Scientist: The target is a thioredoxin family protein from a Chloroflexota bacterium: MRVELLWSAGCPHAREARALVDEVARALRLSPRVAEIAVEDEAAGRRLCFPGSPTIRVDGVDVEPGWEPCSDCTPRCRVYSTPAGLSGLPERGWVERALRSAAP

The starting nanobody is: QVQLVESGGGLVQAGGSLRLSCAASGSISKFNAMGWYRQAPGKQRELVATIDMYGIIDYADSVKGRFTISRDNAKNTVYLQMNSLKPEDTAVYYCRHVQQRGGDYHYYWGQGTQVTVSS

The two are predicted to dock like this:
Amino acid sequence: MRVELLWSAGCPHAREARALVDEVARALRLSPRVAEIAVEDEAAGRRLCFPGSPTIRVDGVDVEPGWEPCSDCTPRCRVYSTPAGLSGLPERGWVERALRSAAP
Amino acid sequence: QVQLVESGGGLVQAGGSLRLSCAASGSISKFNAMGWYRQAPGKQRELVATIDMYGIIDYADSVKGRFTISRDNAKNTVYLQMNSLKPEDTAVYYCRHVQQRGGDYHYYWGQGTQVTVSS
């Protein structure tokens, strides 16, 4: 399985998002291929349909439940609406479900 | 449900080329990824190449420089151009489609197409 971490230098949480992926993968005894992709300008944001930093995709699909394409896919800081409130990171459970679904 | 139809497999001499196609139909979400996996007898299914809707591509190291994946989003079709084929490329090649629907990840597999590379 492949994990993509899309991030922008002006936004926090990229390291925390990577740590979340690594922690969940370790707990599940999985070894995903992780690609870290810097999104540096508006053109890159539009090409990648980038909803903001950080974004986690498993096998090319966003981990946020019910995620739909951004209408304004420019480099910016992403805010997730979680059961516990607004967060700069996706829920651990979303990452876990995605990795479990990708596992053989 | 998503249905996948593969084509283009067959028998080819080492050094030859084949082009695989996989057309997806049914309830296809706008955001999906497609790819090719292969399984030789007695081995685990392994990644060959993947491509998402944004053109992000991943290749297995064993096929880099020889295989090219592409997709036609309007036709929901993915292609694998296989050049410089080697006997170790002999396997059943499976198309895979992954999408999120209803908050869940859904993985679909084709029936497979045989590729045989003779020495």

Where does it sit?

Colleague: On a target loop running from Asp59 to Pro69, flanked by strands carrying Arg2, Glu4, Arg33 and Arg57, and by helices around Leu48 and Arg97. Numbering is sequential along each chain, not an antibody scheme. Every structure and outcome here is predicted, and none is measured.

Scientist: What do the nanobody mutations F31L, Y54S and I56V do together?

Colleague: The mutant is predicted to improve binding and becomes the current lead. In CDR1, Leu31 keeps target Trp67 but loses Pro69. In CDR2, Ser54 keeps Cys49 while giving up Leu48 and Arg57, and Val56 keeps Leu48 but leaves Glu4. Nanobody Ala33 newly meets target Gly60. Smaller side chains may let the loops settle closer, but this mutant cannot tell us which mutation helps.

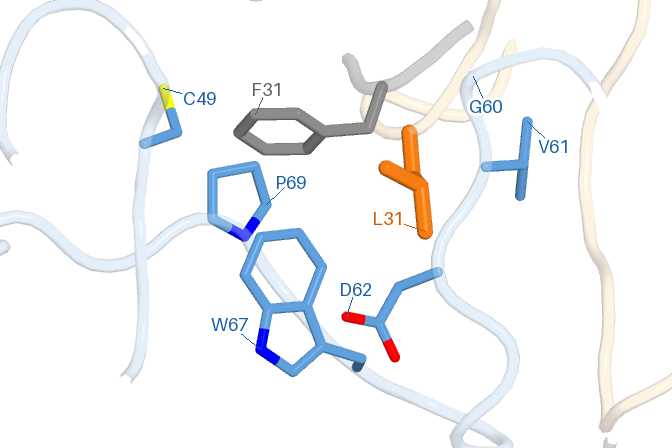
F31L near target Trp67 and Pro69, with the old side chain gray, the new one orange and target residues blue. Here and below, any dashes link polar atoms that lie close in one sampled model; the discussion ignores those that don't recur across predictions.

Scientist: What about D52K, I57L and V98S?

Colleague: They come out far behind in the prediction, with no reliable placement on the target. In the current lead, Asp52 touches target Gly60, Val98 lies against target Val61, and Ile57 has no consistent contact. Reversing a charge or removing a hydrophobic contact could each be costly.

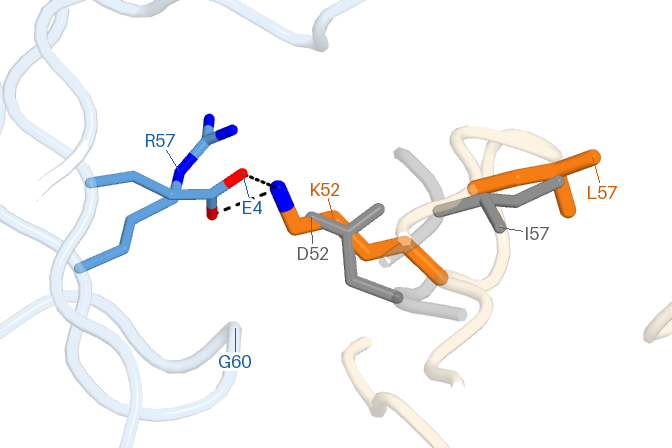
D52K and I57L with target Glu4, Arg57 and Gly60.

Scientist: And D104Y, in CDR3?

Colleague: It is computed to be unfavorable. Asp104 only grazes target Arg97, whereas tyrosine rests against it. Perhaps a negative charge near that arginine is worth more than the ring's contact.

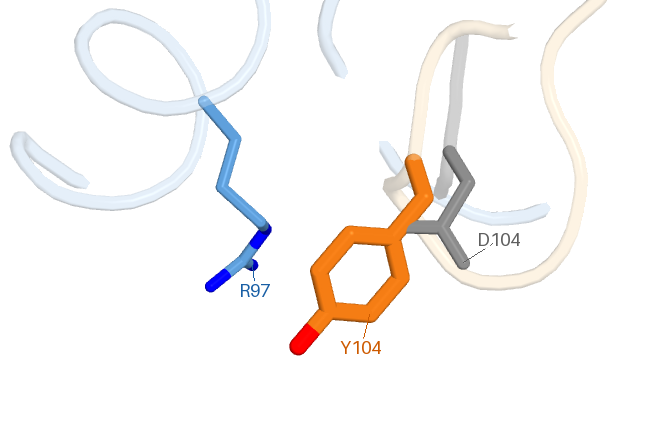
D104Y beside target Arg97.

Scientist: How does Y105P fare?

Colleague: It is strongly disfavored by the calculation. Tyr105 nestles among target Val58, Val61, Ala98 and Ser101 and hydrogen-bonds to the backbone of Val61 and Asp62. Proline has neither the reach nor the hydroxyl, which may be why no dependable complex emerges.

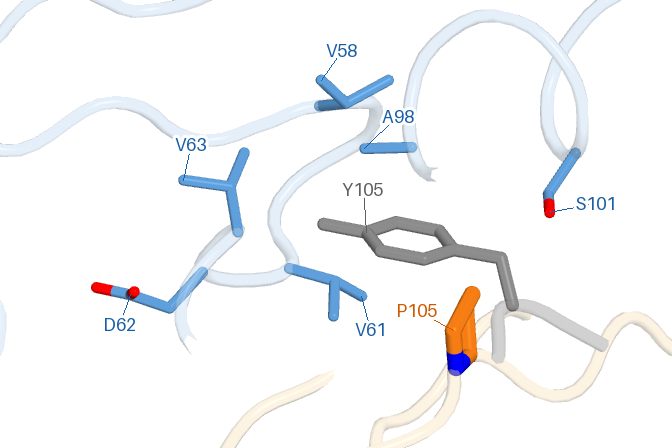
Y105P among target Val58, Val61, Asp62, Ala98 and Ser101.

Scientist: Suppose we combine D58E, G102D and D104G.

Colleague: That is predicted to impair binding. Asp58 forms salt bridges with target Arg2 and Arg33, while Glu58 keeps only Arg2. Position 102 loses its faint touch on target Arg97, though 104 retains its own. Nanobody Gln100 also loses its hydrogen bond to the target's Gly66 backbone. The blame cannot be divided among the mutations.

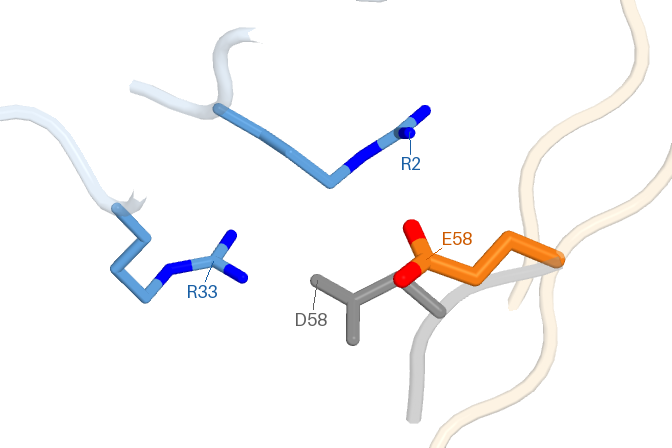
D58E with target Arg2 and Arg33.

Scientist: What happens with Y105K?

Colleague: It is predicted to diminish binding sharply, and the nanobody's position becomes uncertain. Lysine is long, but brings a charge to a largely nonpolar spot. Taken with proline, this suggests the site wants tyrosine's combination of ring packing and hydrogen bonding.

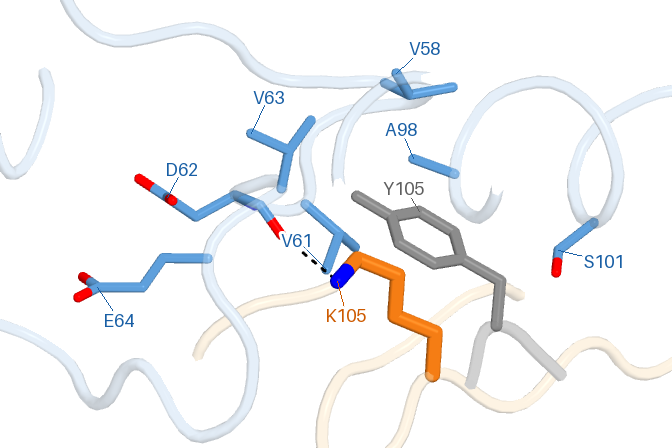
Y105K among target Val58, Val61, Asp62, Ala98 and Ser101.

Scientist: And R96H?

Colleague: The calculation disfavors it heavily. Arg96 lies against target Asp59 and forms a salt bridge with it. Histidine, shorter and mostly neutral, makes no lasting contact, and nanobody Ala33 comes away from target Gly60. The charge pair probably anchors this part of the interface.

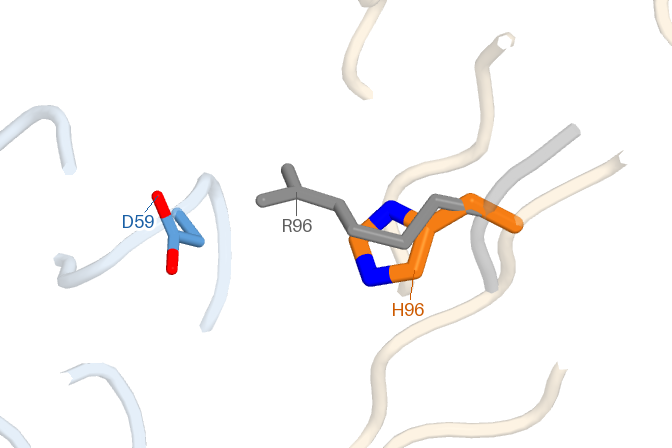
R96H beside target Asp59.

Scientist: What does G103Y do?

Colleague: It comes out behind in the prediction. Tyrosine keeps glycine's backbone hydrogen bond to target Arg97 and adds packing against Pro65 and Arg97, while nanobody Lys30 gains target Pro69. Those contacts don't explain the loss. The loop may need glycine's flexibility.

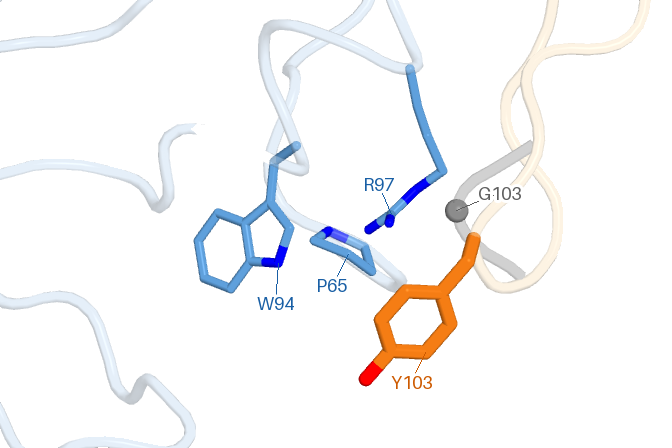
G103Y with target Pro65, Trp94 and Arg97.

Scientist: How about V56I, restoring the starting residue?

Colleague: The prediction is essentially unchanged, so valine stays. Isoleucine keeps target Leu48 and regains Glu4. Nanobody Lys30 picks up target Pro69, but Ala33 loses target Gly60, so gains and losses may cancel.

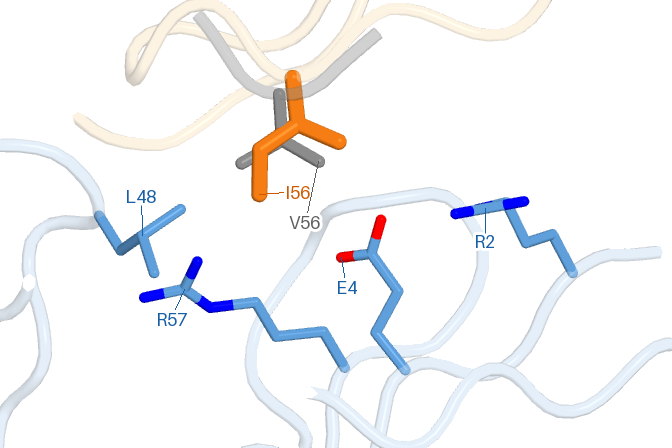
V56I near target Glu4 and Leu48.

Scientist: What of N32L, D52A and D58Y together?

Colleague: They are computed to be very unfavorable, leaving no trustworthy binding arrangement. Beforehand, Asn32 brushes target Val61, Asp52 meets Gly60, and Asp58 pairs with Arg2 and Arg33. Removing both acids from CDR2 may matter near the target's arginines, but no mutation is isolated here.

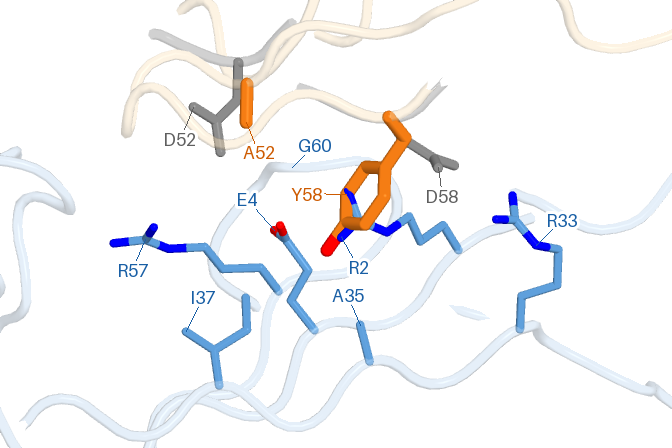
D58Y and D52A, with the mutant laid onto the earlier design's pose, near target Arg2, Glu4, Arg33, Arg57 and Gly60.

Scientist: And D58W alone?

Colleague: It is computed to be about neutral and is not kept. Tryptophan still lies against target Arg2, but the salt bridges go, as does the backbone hydrogen bond from nanobody Gly103 to target Arg97. A broad ring against arginine may compensate, so an acid seems optional here.

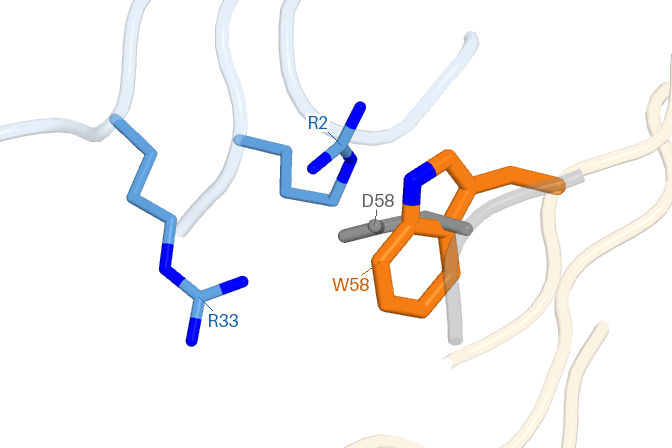
D58W with target Arg2 and Arg33.

Scientist: What if S54Y brings back the starting tyrosine?

Colleague: That is disfavored by the calculation. Serine touches only target Cys49, while tyrosine also reaches Arg57 and Trp67, yet nanobody Ala33 loses target Gly60. The ring may prop the nanobody away from the surface. This points to Y54S as a source of the first mutant's gain.

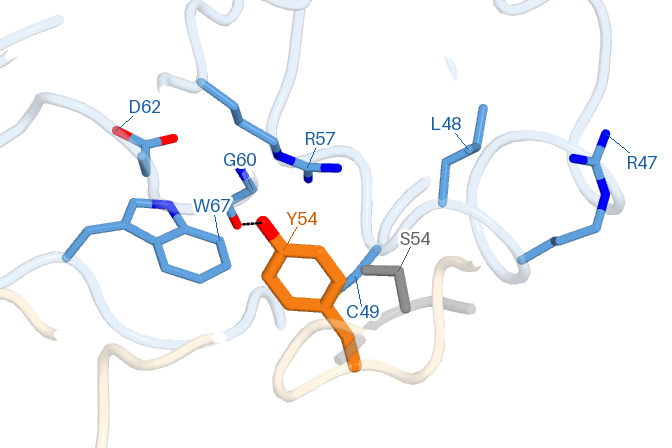
S54Y near target Cys49, Arg57, Gly60 and Trp67.

Scientist: And the reversion L31F?

Colleague: It comes out ahead in the prediction and becomes the current lead. Leucine reaches only target Trp67, whereas phenylalanine spreads across Cys49, Arg57, Trp67 and Pro69. Nanobody Lys30 also gains target Pro69. A flat aromatic ring seems to cover this patch better, so the first mutant probably advanced despite F31L.

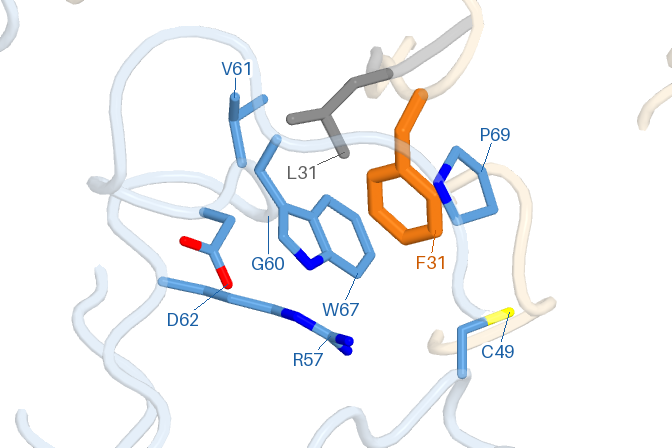
L31F with target Cys49, Arg57, Trp67 and Pro69.

Scientist: How do A33P, D104Q and Y107D fare?

Colleague: They are predicted to impair binding severely, with no credible placement. In the current lead, Ala33 sits on target Gly60 and Asp104 now forms a salt bridge with Arg97. Tyr107 hydrogen-bonds to target Asp59 and packs against it, Ser101 and Ala102. Proline could distort CDR1, glutamine removes a charge, and Asp107 could repel target Asp59. Any of these might contribute.

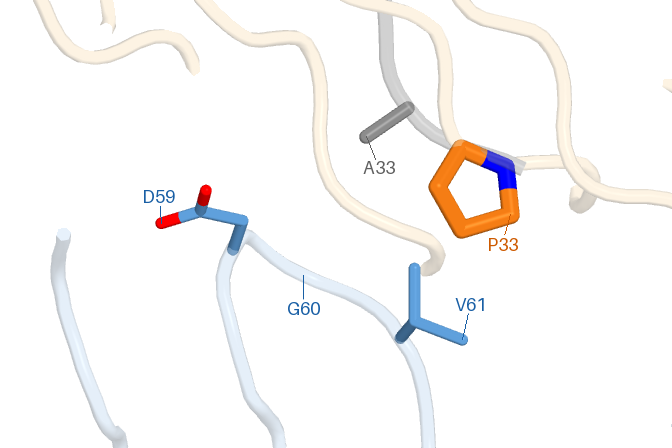
A33P near target Asp59, Gly60 and Val61.

Scientist: What about F31P, D52E and S54K?

Colleague: This mutant falls far behind in the prediction. Pro31 keeps target Trp67 and meets Val61, but gives up Cys49, Arg57 and Pro69. Glu52 gains a salt bridge with target Arg57 and touches Gly60, while staying near the like-charged Glu4. Lys54 trades target Leu48 for Pro69. Elsewhere, nanobody Val56 gains target Leu48, Lys30 loses Pro69, and Asp58 loses its bridge to Arg33. Losing the ring at 31 is a plausible cause, though not a separable one.

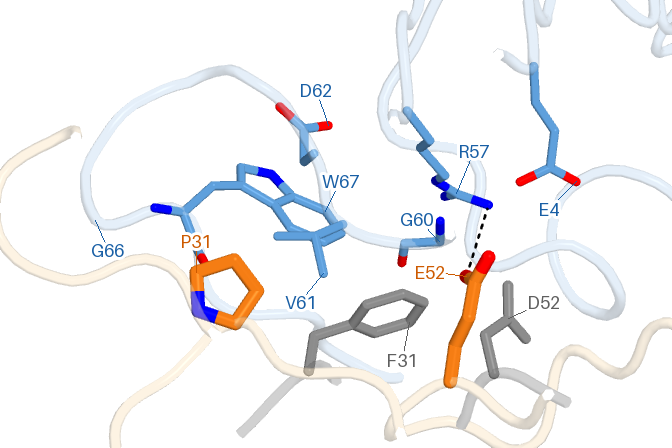
F31P and D52E with target Glu4, Arg57, Val61 and Trp67.

Scientist: What does V56L do?

Colleague: It is predicted to boost binding and is carried forward as the current lead. Valine here touches only target Glu4, while leucine also reaches the hydrophobic Ile37 and Leu48. Nanobody Asp52 gains a salt bridge with target Arg57. Since isoleucine made no difference in an earlier lead, leucine's branch farther from the backbone may matter more than its size.

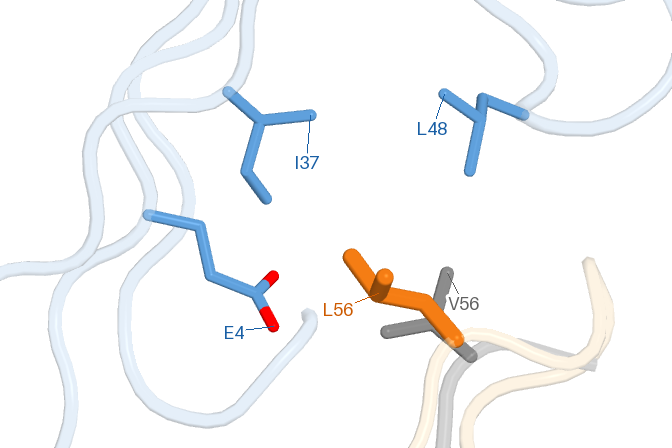
V56L with target Glu4, Ile37 and Leu48.

Scientist: And G103Y on this lead?

Colleague: Again it is computed to be unfavorable. Glycine only skims target Pro65, Gly66 and Arg97. Tyrosine packs against Pro65 and Arg97 and makes a backbone hydrogen bond to Arg97, while nanobody Gly102 gains one with target Gly66. However, Tyr105 loses target Val58. That shift was absent the previous time, so a cost to the loop's conformation is a likelier shared explanation.

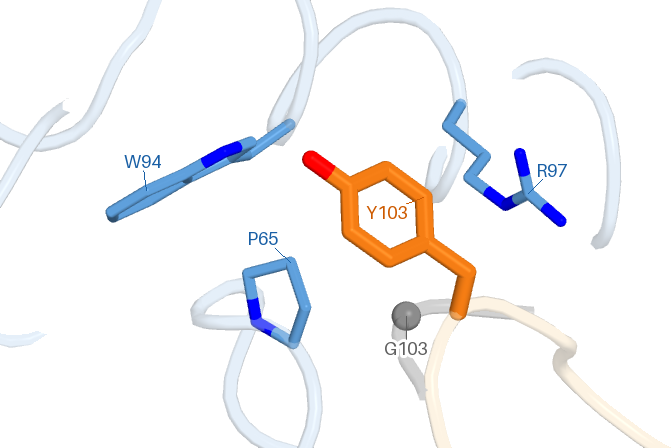
G103Y beside target Pro65, Trp94 and Arg97.

Scientist: Which design is best overall?

Colleague: The V56L mutant, which comes out far ahead of the start in the prediction and has a confidently modelled interface. Its net mutations are Y54S and I56L: QVQLVESGGGLVQAGGSLRLSCAASGSISKFNAMGWYRQAPGKQRELVATIDMSGLIDYADSVKGRFTISRDNAKNTVYLQMNSLKPEDTAVYYCRHVQQRGGDYHYYWGQGTQVTVSS

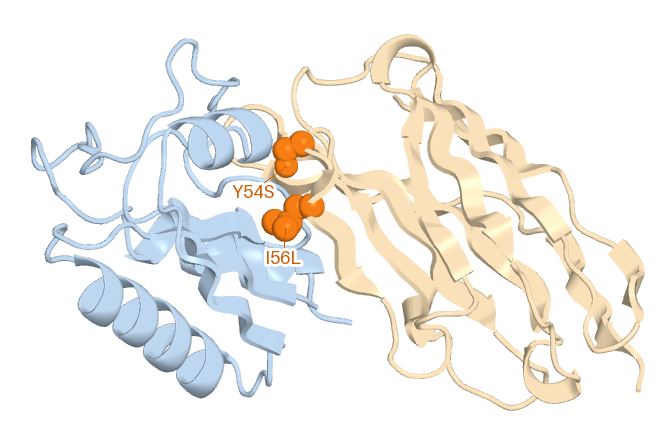
The whole final complex, with the target pale blue, the nanobody pale orange and side chains that differ from the start as orange spheres.

Scientist: So what does this target want from a binder?

Colleague: In CDR3, the predictions favor Arg96 paired with target Asp59, and Tyr105 packed among target Val58, Val61 and Ala98 while hydrogen-bonding to the backbone. They also prefer glycine at 103 and aspartate at 104, near target Arg97. Gln100 and Tyr107 add hydrogen bonds, though neither is tested alone.

In the other loops, they favor an aromatic ring at 31 against target Trp67 and Pro69, a small residue such as serine at 54, and leucine at 56 reaching target Ile37 and Leu48. Position 58 accepts aspartate or tryptophan. Asp52 pairs with target Arg57, and every mutant replacing it falls far behind, though always with other mutations present.

The predictions argue against histidine at 96, proline or lysine at 105, and tyrosine at 54, 103 or 104, where a bulky ring adds contacts yet lowers the computed standing.